# Design review: a minibinder for a bacterial Rieske domain-containing protein

Target, a bacterial Rieske domain-containing protein: MTENNEIIRIQIPDDLLTYGIACITFEEQDIVILSHDNEYRAIERWCPHEDGDLGEGLMFGKHIKCPIHGYIFELDKGQCLNQLNMRAQIYEVEIDSQELILRKIA

Starting binder: PSEERKRLAERLIERALEFWSDNIEEYGGEEMARRLREFLRRRLESGNYDNWTVSELEEYLIEAAHEFFQMVEAAARQ

Predicted starting complex, target first:
């Protein structure tokens, strides 16, 4: 079962092309989109702990670190490395022509 | 490991130090950076990383650095 087929379709942000990271808002969803190893990944912008801005975080490999309390989230499934019962919402990212297609991962 | 592989490993170690820079600053700055760098080098050598992809190296290093800081944090609480 898929609980929904929420699809977010956006133009590729200039910041993503320039800096490898961009923040977008779509229908009240704030999302950070990241480029690593020629792939795009996306994670909810506000850290699930206390709403730290992951768009201001640091990246290493397929991980992003919240700048507030240092929680580290793996970008494929959102598992927090240093708080095992915490998970961030991840979006699958696909390129279609000059757009990005984002889908929530359950 | 080959010289190319060693150079890649050193670049990734330095990027890991940048990733953990706030923790390094909190627990001693330059001395903590030196300790983390040596810890990561030793863990890579024990891992036999000759044929790992860049992604596998990155994952190994982040796991090792996380473990390092868990130990540092535990020691600081005692």
């Amino acid at each position: 079962m898929t609980e929904n087929n929420e699809i977010i379709r956006i133009q590729i942000p200039d910041d993503l092309l320039t800096y490898g990271i961009a923040c977008i808002t779509f229908e009240e969803q704030d999302i950070v989109i990241l480029s690593h190893d020629n792939e795009y990944r996306a994670i909810e912008r506000w850290c699930p702990h206390e709403d730290g801005d992951l768009g201001e975080g640091l990246m290493f490999g397929k991980h992003i670190k919240c700048p507030i309390h240092g929680y580290i989230f793996e970008l494929d499934k959102g598992q927090c490395l240093n708080q095992l019962n915490m998970r961030a919402q991840i979006y699958e990212v696909e390129i279609d022509s000059q757009e990005l297609i984002l889908r929530k991962i359950a | 490991p080959s010289e190319e592989r060693k150079r890649l490993a050193e670049r990734l170690i330095e990027r890991a130090l940048e990733f953990w820079s706030d923790n390094i600053e909190e627990y001693g700055g330059e001395e903590m950076a030196r300790r983390l760098r040596e810890f990561l080098r030793r863990r890579l050598e024990s891992g036999n990383y000759d044929n790992w992809t860049v992604s596998e190296l990155e994952e190994y290093l982040i796991e090792a650095a996380h473990e390092f800081f868990q130990m540092v944090e535990a020691a600081a609480r005692q």

The structures and binding effects described here are a model's predictions, presumably reasonable, but none was measured.

## Helix 3 and the target's H36 and H63

Trial 1, G47->V + E59->S + I62->S, was predicted to bind better than the starting design. In helix 3, binder I62 had packed against target F60 and H63. Serine kept both contacts, added G61, and hydrogen-bonded to H63 and the K62 backbone. Binder position 59 went from grazing H63 to hydrogen-bonding with H36 and lying against K62, while loop position 47 had no lasting contact either way.

The pose shifted, bringing binder F19 and W20 onto target H63, and W20 onto L81, at the cost of hydrogen bonds from binder N23 and E58. Small polar side chains may let helix 3 sit closer, though no substitution was isolated. This design became the incumbent, the basis for further trials.

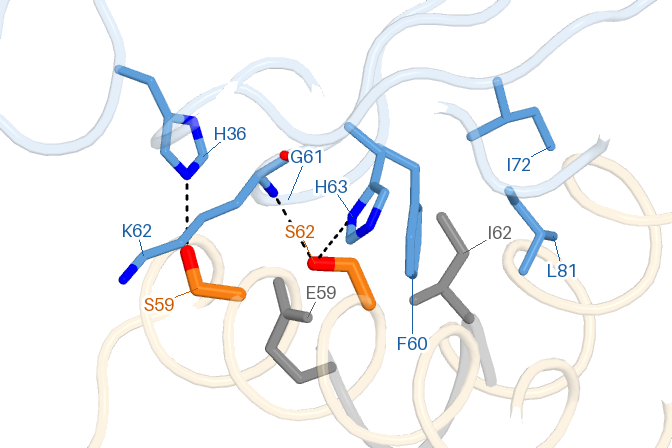
I62->S and E59->S near target H36, F60, K62 and H63, with old side chains in gray, new ones in orange and target residues in blue. Only one of the repeated predictions is pictured each time, with dashes for its possible hydrogen bonds; a bond that most other predictions lack is treated as absent in the text.

## Helix 1 and the surface around target F60 and K65

Trial 2, L12->I + E18->H, scored far below the incumbent. Binder I12 packed on target F60, which leucine had only brushed, and position 18 remained at the fringe of target K65. Elsewhere, binder S62 stopped packing on H63 and binder F69 left L81. Losing an acid near a lysine may have mattered, but the local contacts do not explain so large a drop.

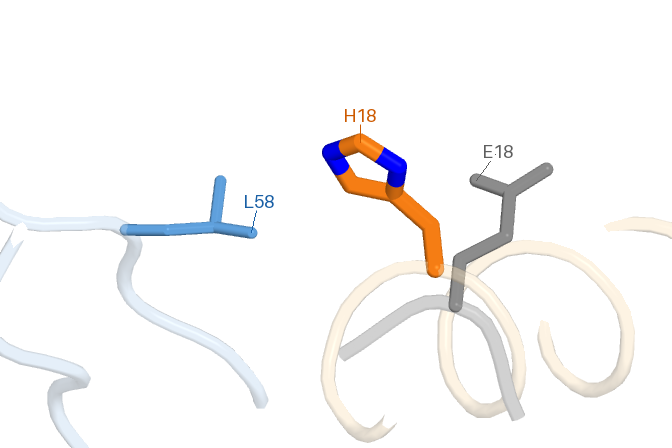
E18->H, shown with target L58.

In trial 3, R15->I + D22->E + T53->D was predicted to weaken binding greatly. Binder position 15 still packed on target F60, and position 22 kept its salt bridge to K65. In the loop, D53 put a negative charge near target D37, where repulsion is plausible, although binder E56 moved away from that same acid. Despite new hydrogen bonds from binder E18 and S55, the packing of S62 on H63 and F69 on L81 was again lost.

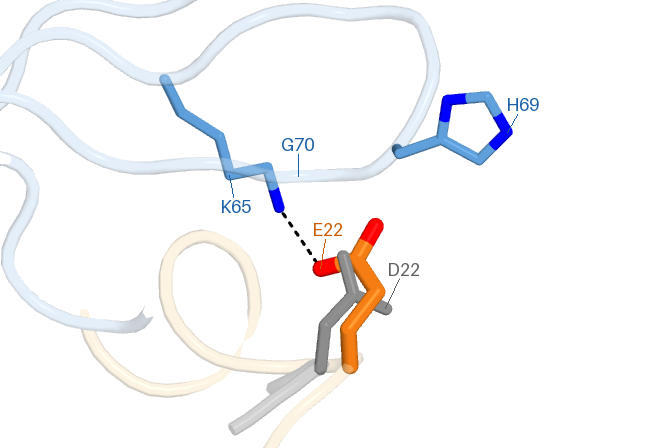
D22->E beside target K65, H69 and G70.

Trial 4 combined R15->Q + F19->L + S62->V and was less likely to bind, by the model. Binder F19 had spanned target L58, M59, F60, H63, I64, K65 and I72. Leucine kept the backbone hydrogen bond to K65 but packed only on L58, F60 and I72. Binder V62, having no hydroxyl, lost both of serine's hydrogen bonds, while Q15 stayed on F60. Either the thinner packing or the missing bonds could account for the decline.

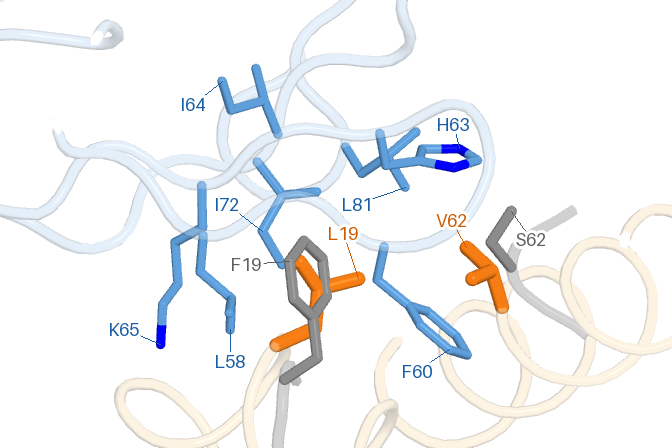
F19->L and S62->V among target L58, F60, H63, K65 and I72.

With R15->L + L61->W, trial 5 was predicted to bind much worse. Binder R15 and L61 had both rested on target F60, and their replacements hardly reached it. Leucine is shorter than arginine, and tryptophan may have been too bulky to take up leucine's position. Greater hydrophobicity did not bring better packing.

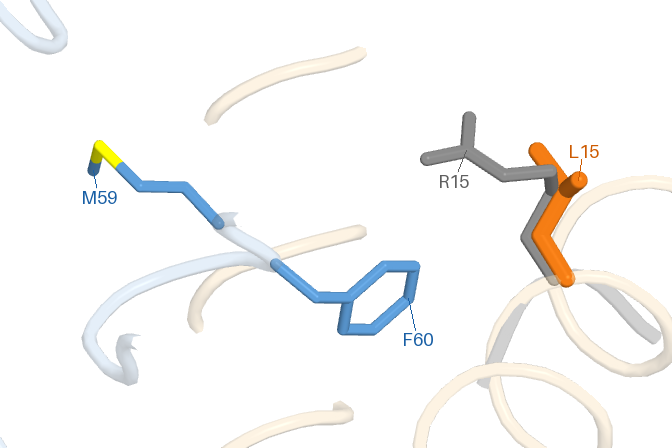
R15->L next to target M59 and F60.

Trial 6, A16->M + N23->M, also scored far below the incumbent. Binder M16 touched target F60 as alanine had, and M23 packed on N82, which asparagine had only skimmed. However, binder L61 came off F60, S62 off G61 and F69 off L81. A larger residue at 16 may have wedged helix 3 away, though M23 could share the responsibility.

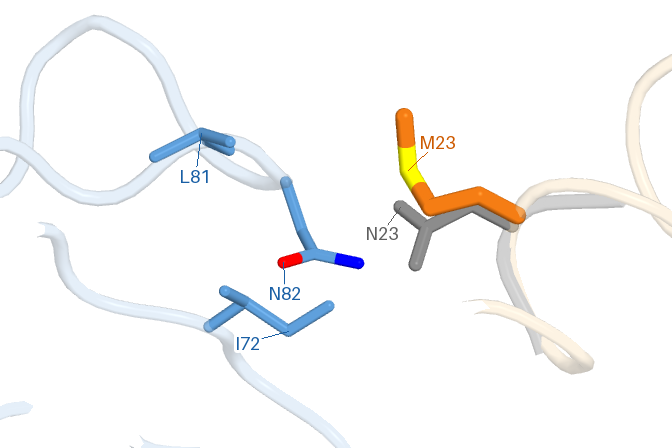
N23->M near target I72, L81 and N82.

The model rated trial 7, F19->L + S59->E + S62->F, less likely to bind. Binder L19 again covered less surface than phenylalanine, and E59 gave up the hydrogen bond to target H36. Binder F62 reached I72 and L81 as well as F60 and H63, but lacked serine's hydrogen bonds, and binder L61 lost F60. The added aromatic packing apparently did not offset these losses.

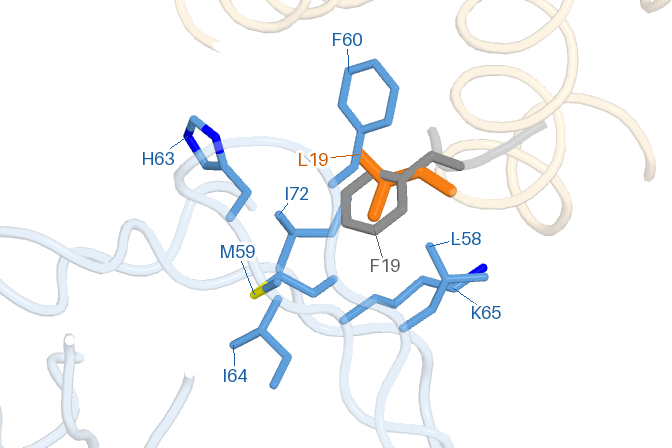
F19->L against target L58, M59, F60, H63, I64, K65 and I72.

## Target H63, I72, L81 and their neighbours

For trial 8, W20->V + E63->L, the prediction was much weaker binding, and the model could not place the binder reliably. In the incumbent, binder W20 had covered target H63, I72 and L81, and binder E63 had formed a salt bridge with target K62, despite lying near the acidic D76. Valine offers far less surface and leucine no charge, so either substitution could have removed an anchor.

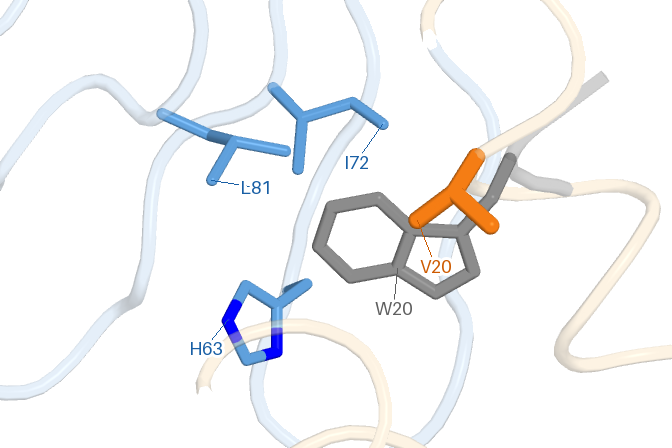
W20->V laid onto the incumbent's pose, with target H63, I72 and L81.

Trial 9, S62->I + H66->K, was predicted to bind far worse. Restoring isoleucine at binder position 62 removed the hydrogen bonds to target H63 and the K62 backbone. Binder H66 had also hydrogen-bonded to H63 and packed on H63, E74 and L81, whereas lysine kept only L81 and formed no salt bridge with E74. Binder W20 left H63 too, which suggests that several cooperating contacts around this histidine were lost together.

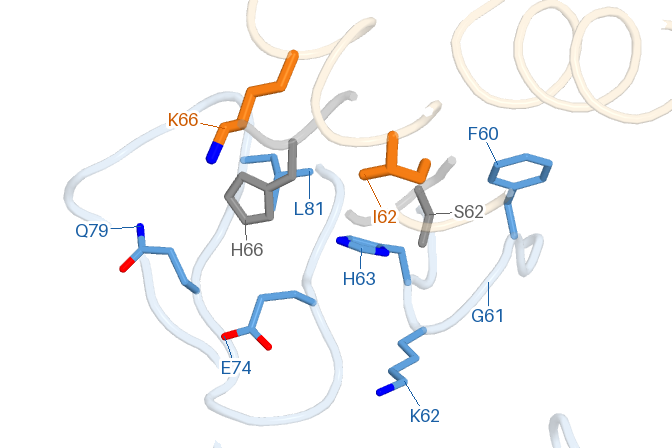
S62->I and H66->K near target F60, K62, H63, E74 and L81.

F19->A + S55->I, in trial 10, scored far below the incumbent and gave no dependable pose. Alanine removed the ring behind the binder's broadest contact, the likeliest cause. Binder S55 had lain against target D37, however, and a bulky hydrophobic residue beside that carboxylate may also have hurt.

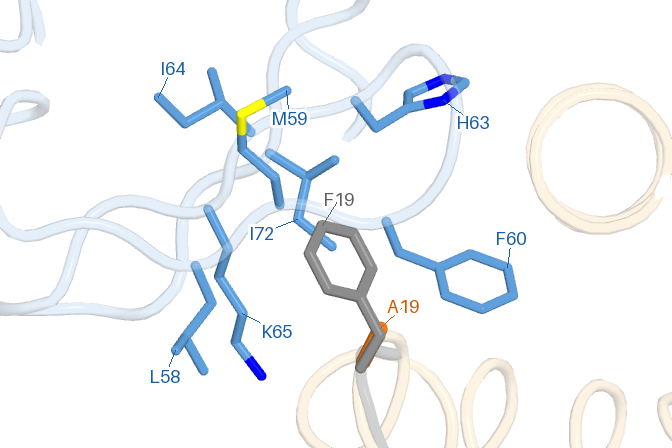
F19->A laid onto the incumbent's pose, with target L58, M59, F60, H63, I64, K65 and I72.

Trial 11, L12->A + A16->V, was far less likely to bind, by the model. Binder position 12 stayed marginal to target F60 and V16 still packed on it, but binder L61 lost its contact with that ring. The same had happened with M16, hinting that space at 16 was tight. Shortening L12 may also have loosened the binder's own fold.

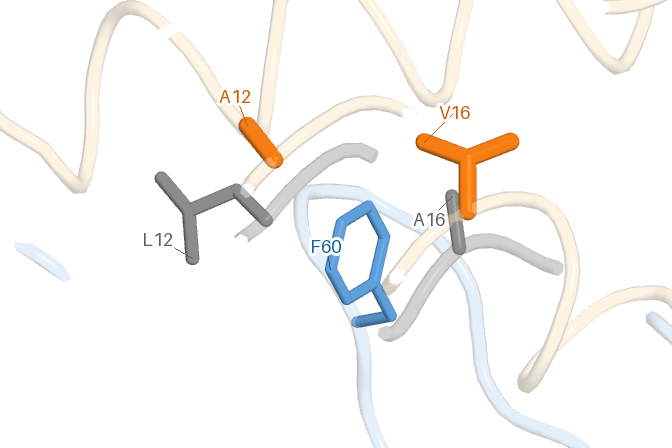
A16->V and L12->A beside target F60.

Trial 12, W20->F + S59->D, was predicted to strengthen binding. Binder F20 kept target I72 and L81 while releasing H63, so that contact of tryptophan's seemed dispensable. Binder D59 retained the hydrogen bond to H36 and the contact with K62, and added packing on H36. A short carboxylate may suit a site between histidine and lysine, even with target D37 nearby. The individual contributions were not separated, and both substitutions were carried into the new incumbent.

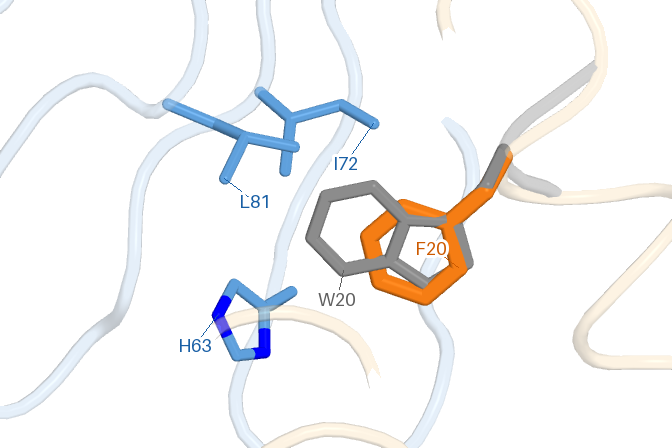
W20->F near target H63, I72 and L81.

Trial 13, N23->P + E30->A + E73->D, scored about level with the incumbent and was not kept. Binder P23 packed on target I72 and L81, which asparagine had only grazed. Position 30, in helix 2, stayed clear of the target, and D73 just brushed L84. Binder D22 gained contact with G70 and S55 a hydrogen bond to D37, yet these peripheral additions brought no net predicted benefit.

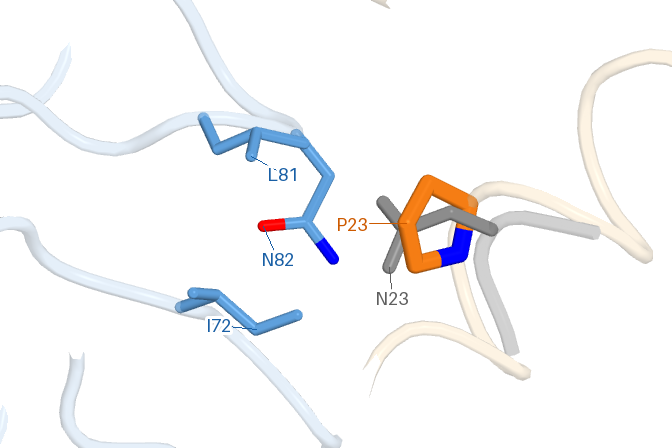
N23->P next to target I72, L81 and N82.

## The polar edge at target H36, D37 and K62

Trial 14, N23->P + E58->K + D59->S, was predicted to bind much worse, with the binder's placement left uncertain. Binder E58 had packed on target F60, and D59 had engaged H36 and K62. P23 and S59 had each been tolerated in other combinations, so suspicion fell on K58. Removing two acids and adding a lysine near target K62 could well have been repulsive.

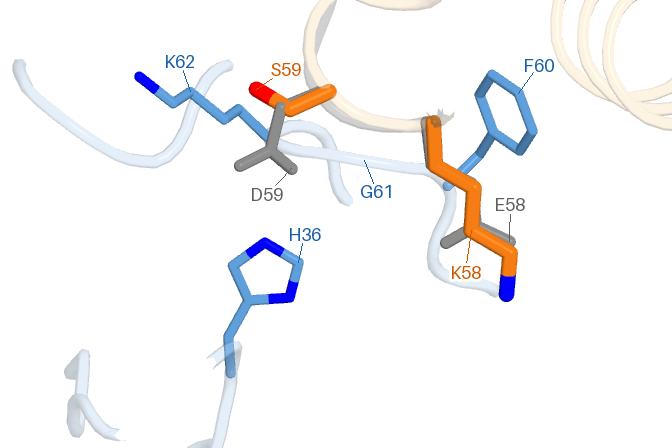
D59->S and E58->K laid onto the incumbent's pose, with target H36, F60, G61 and K62.

In trial 15, F20->M + T53->Q + E63->D scored far below the incumbent, again without a trustworthy pose. Methionine replaced the binder's rigid ring on target I72 and L81 with a flexible chain. Aspartate at binder position 63 kept the charge but may have been too short to bridge to target K62. Binder T53 had only brushed D37, making it a less obvious cause.

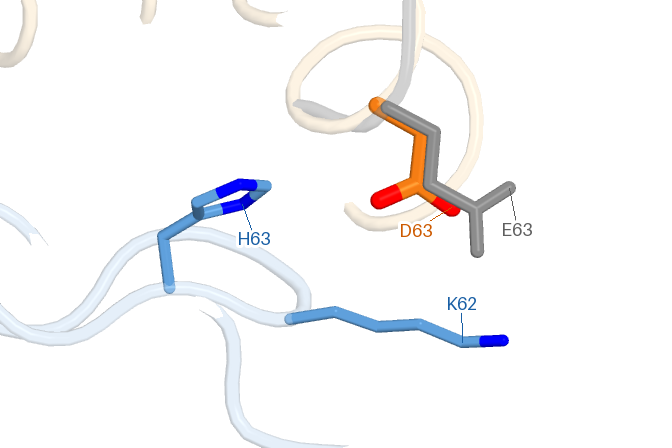
E63->D laid onto the incumbent's pose, with target K62 and H63.

Trial 16, E58->K + D59->S, was predicted to weaken binding severely. Neither new binder residue held a contact with the target, and binder D22 lost its salt bridge to K65. The pair was therefore enough to cause a large drop without the proline of trial 14. Charge reversal at 58 remained the likelier explanation, though it was never tried alone.

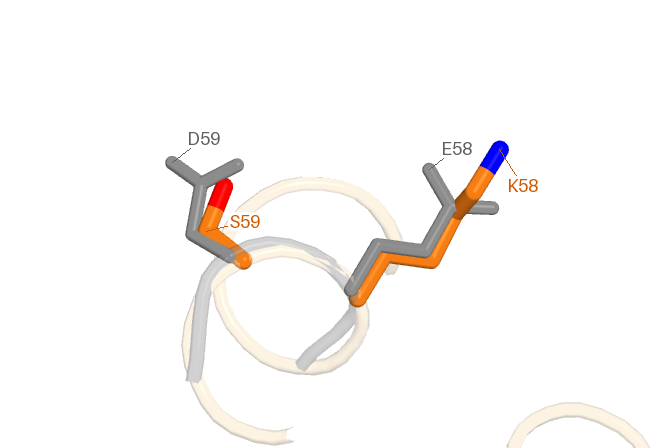
D59->S and E58->K, with the incumbent laid onto the new pose and no target residue near enough to draw.

## The complex as a whole

The best design came from trial 12 and carried W20->F + G47->V + E59->D + I62->S relative to the start. It was predicted to bind far better than the starting design, and the model was confident of its interface.

Final binder: PSEERKRLAERLIERALEFFSDNIEEYGGEEMARRLREFLRRRLESVNYDNWTVSELEDYLSEAAHEFFQMVEAAARQ

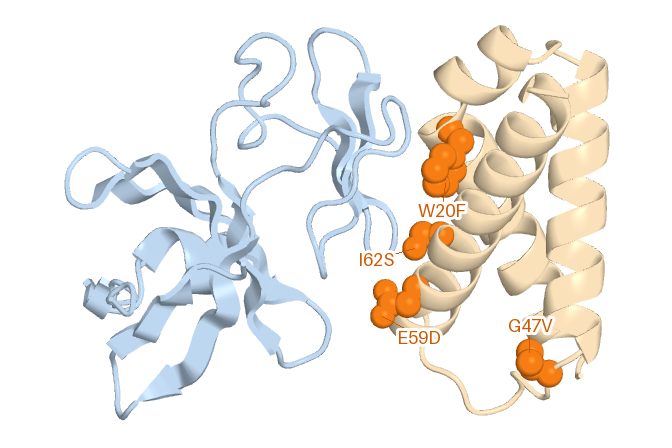
The whole final complex, with the target in pale blue, the binder in pale orange and side chains that differ from the start as orange spheres.

## What the target wants from a binder

The predictions favored two aromatic anchors on binder helix 1: F19 across target L58 to F60, H63 to K65 and I72, and F20 on I72 and L81. Every variant with a non-aromatic residue at either position scored lower. Target F60 was best surrounded by binder R15, a small A16, E58 and L61, and designs with more bulk at 16 or 61 fared badly.

On helix 3, the model preferred precise polar contacts. Binder S62 and H66 hydrogen-bonded to target H63, and a short polar residue at 59, aspartate in the best design, bonded to H36. Binder E63 and D22 paired with target K62 and K65, while binder F69 rested on L81 and S55 on D37.

The predictions argued against hydrophobic residues at binder position 62, lysine at 58 or 66, shortening or neutralizing E63, and an acid at 53 near target D37. Because every trial combined substitutions, these preferences are inferences from the pattern across designs.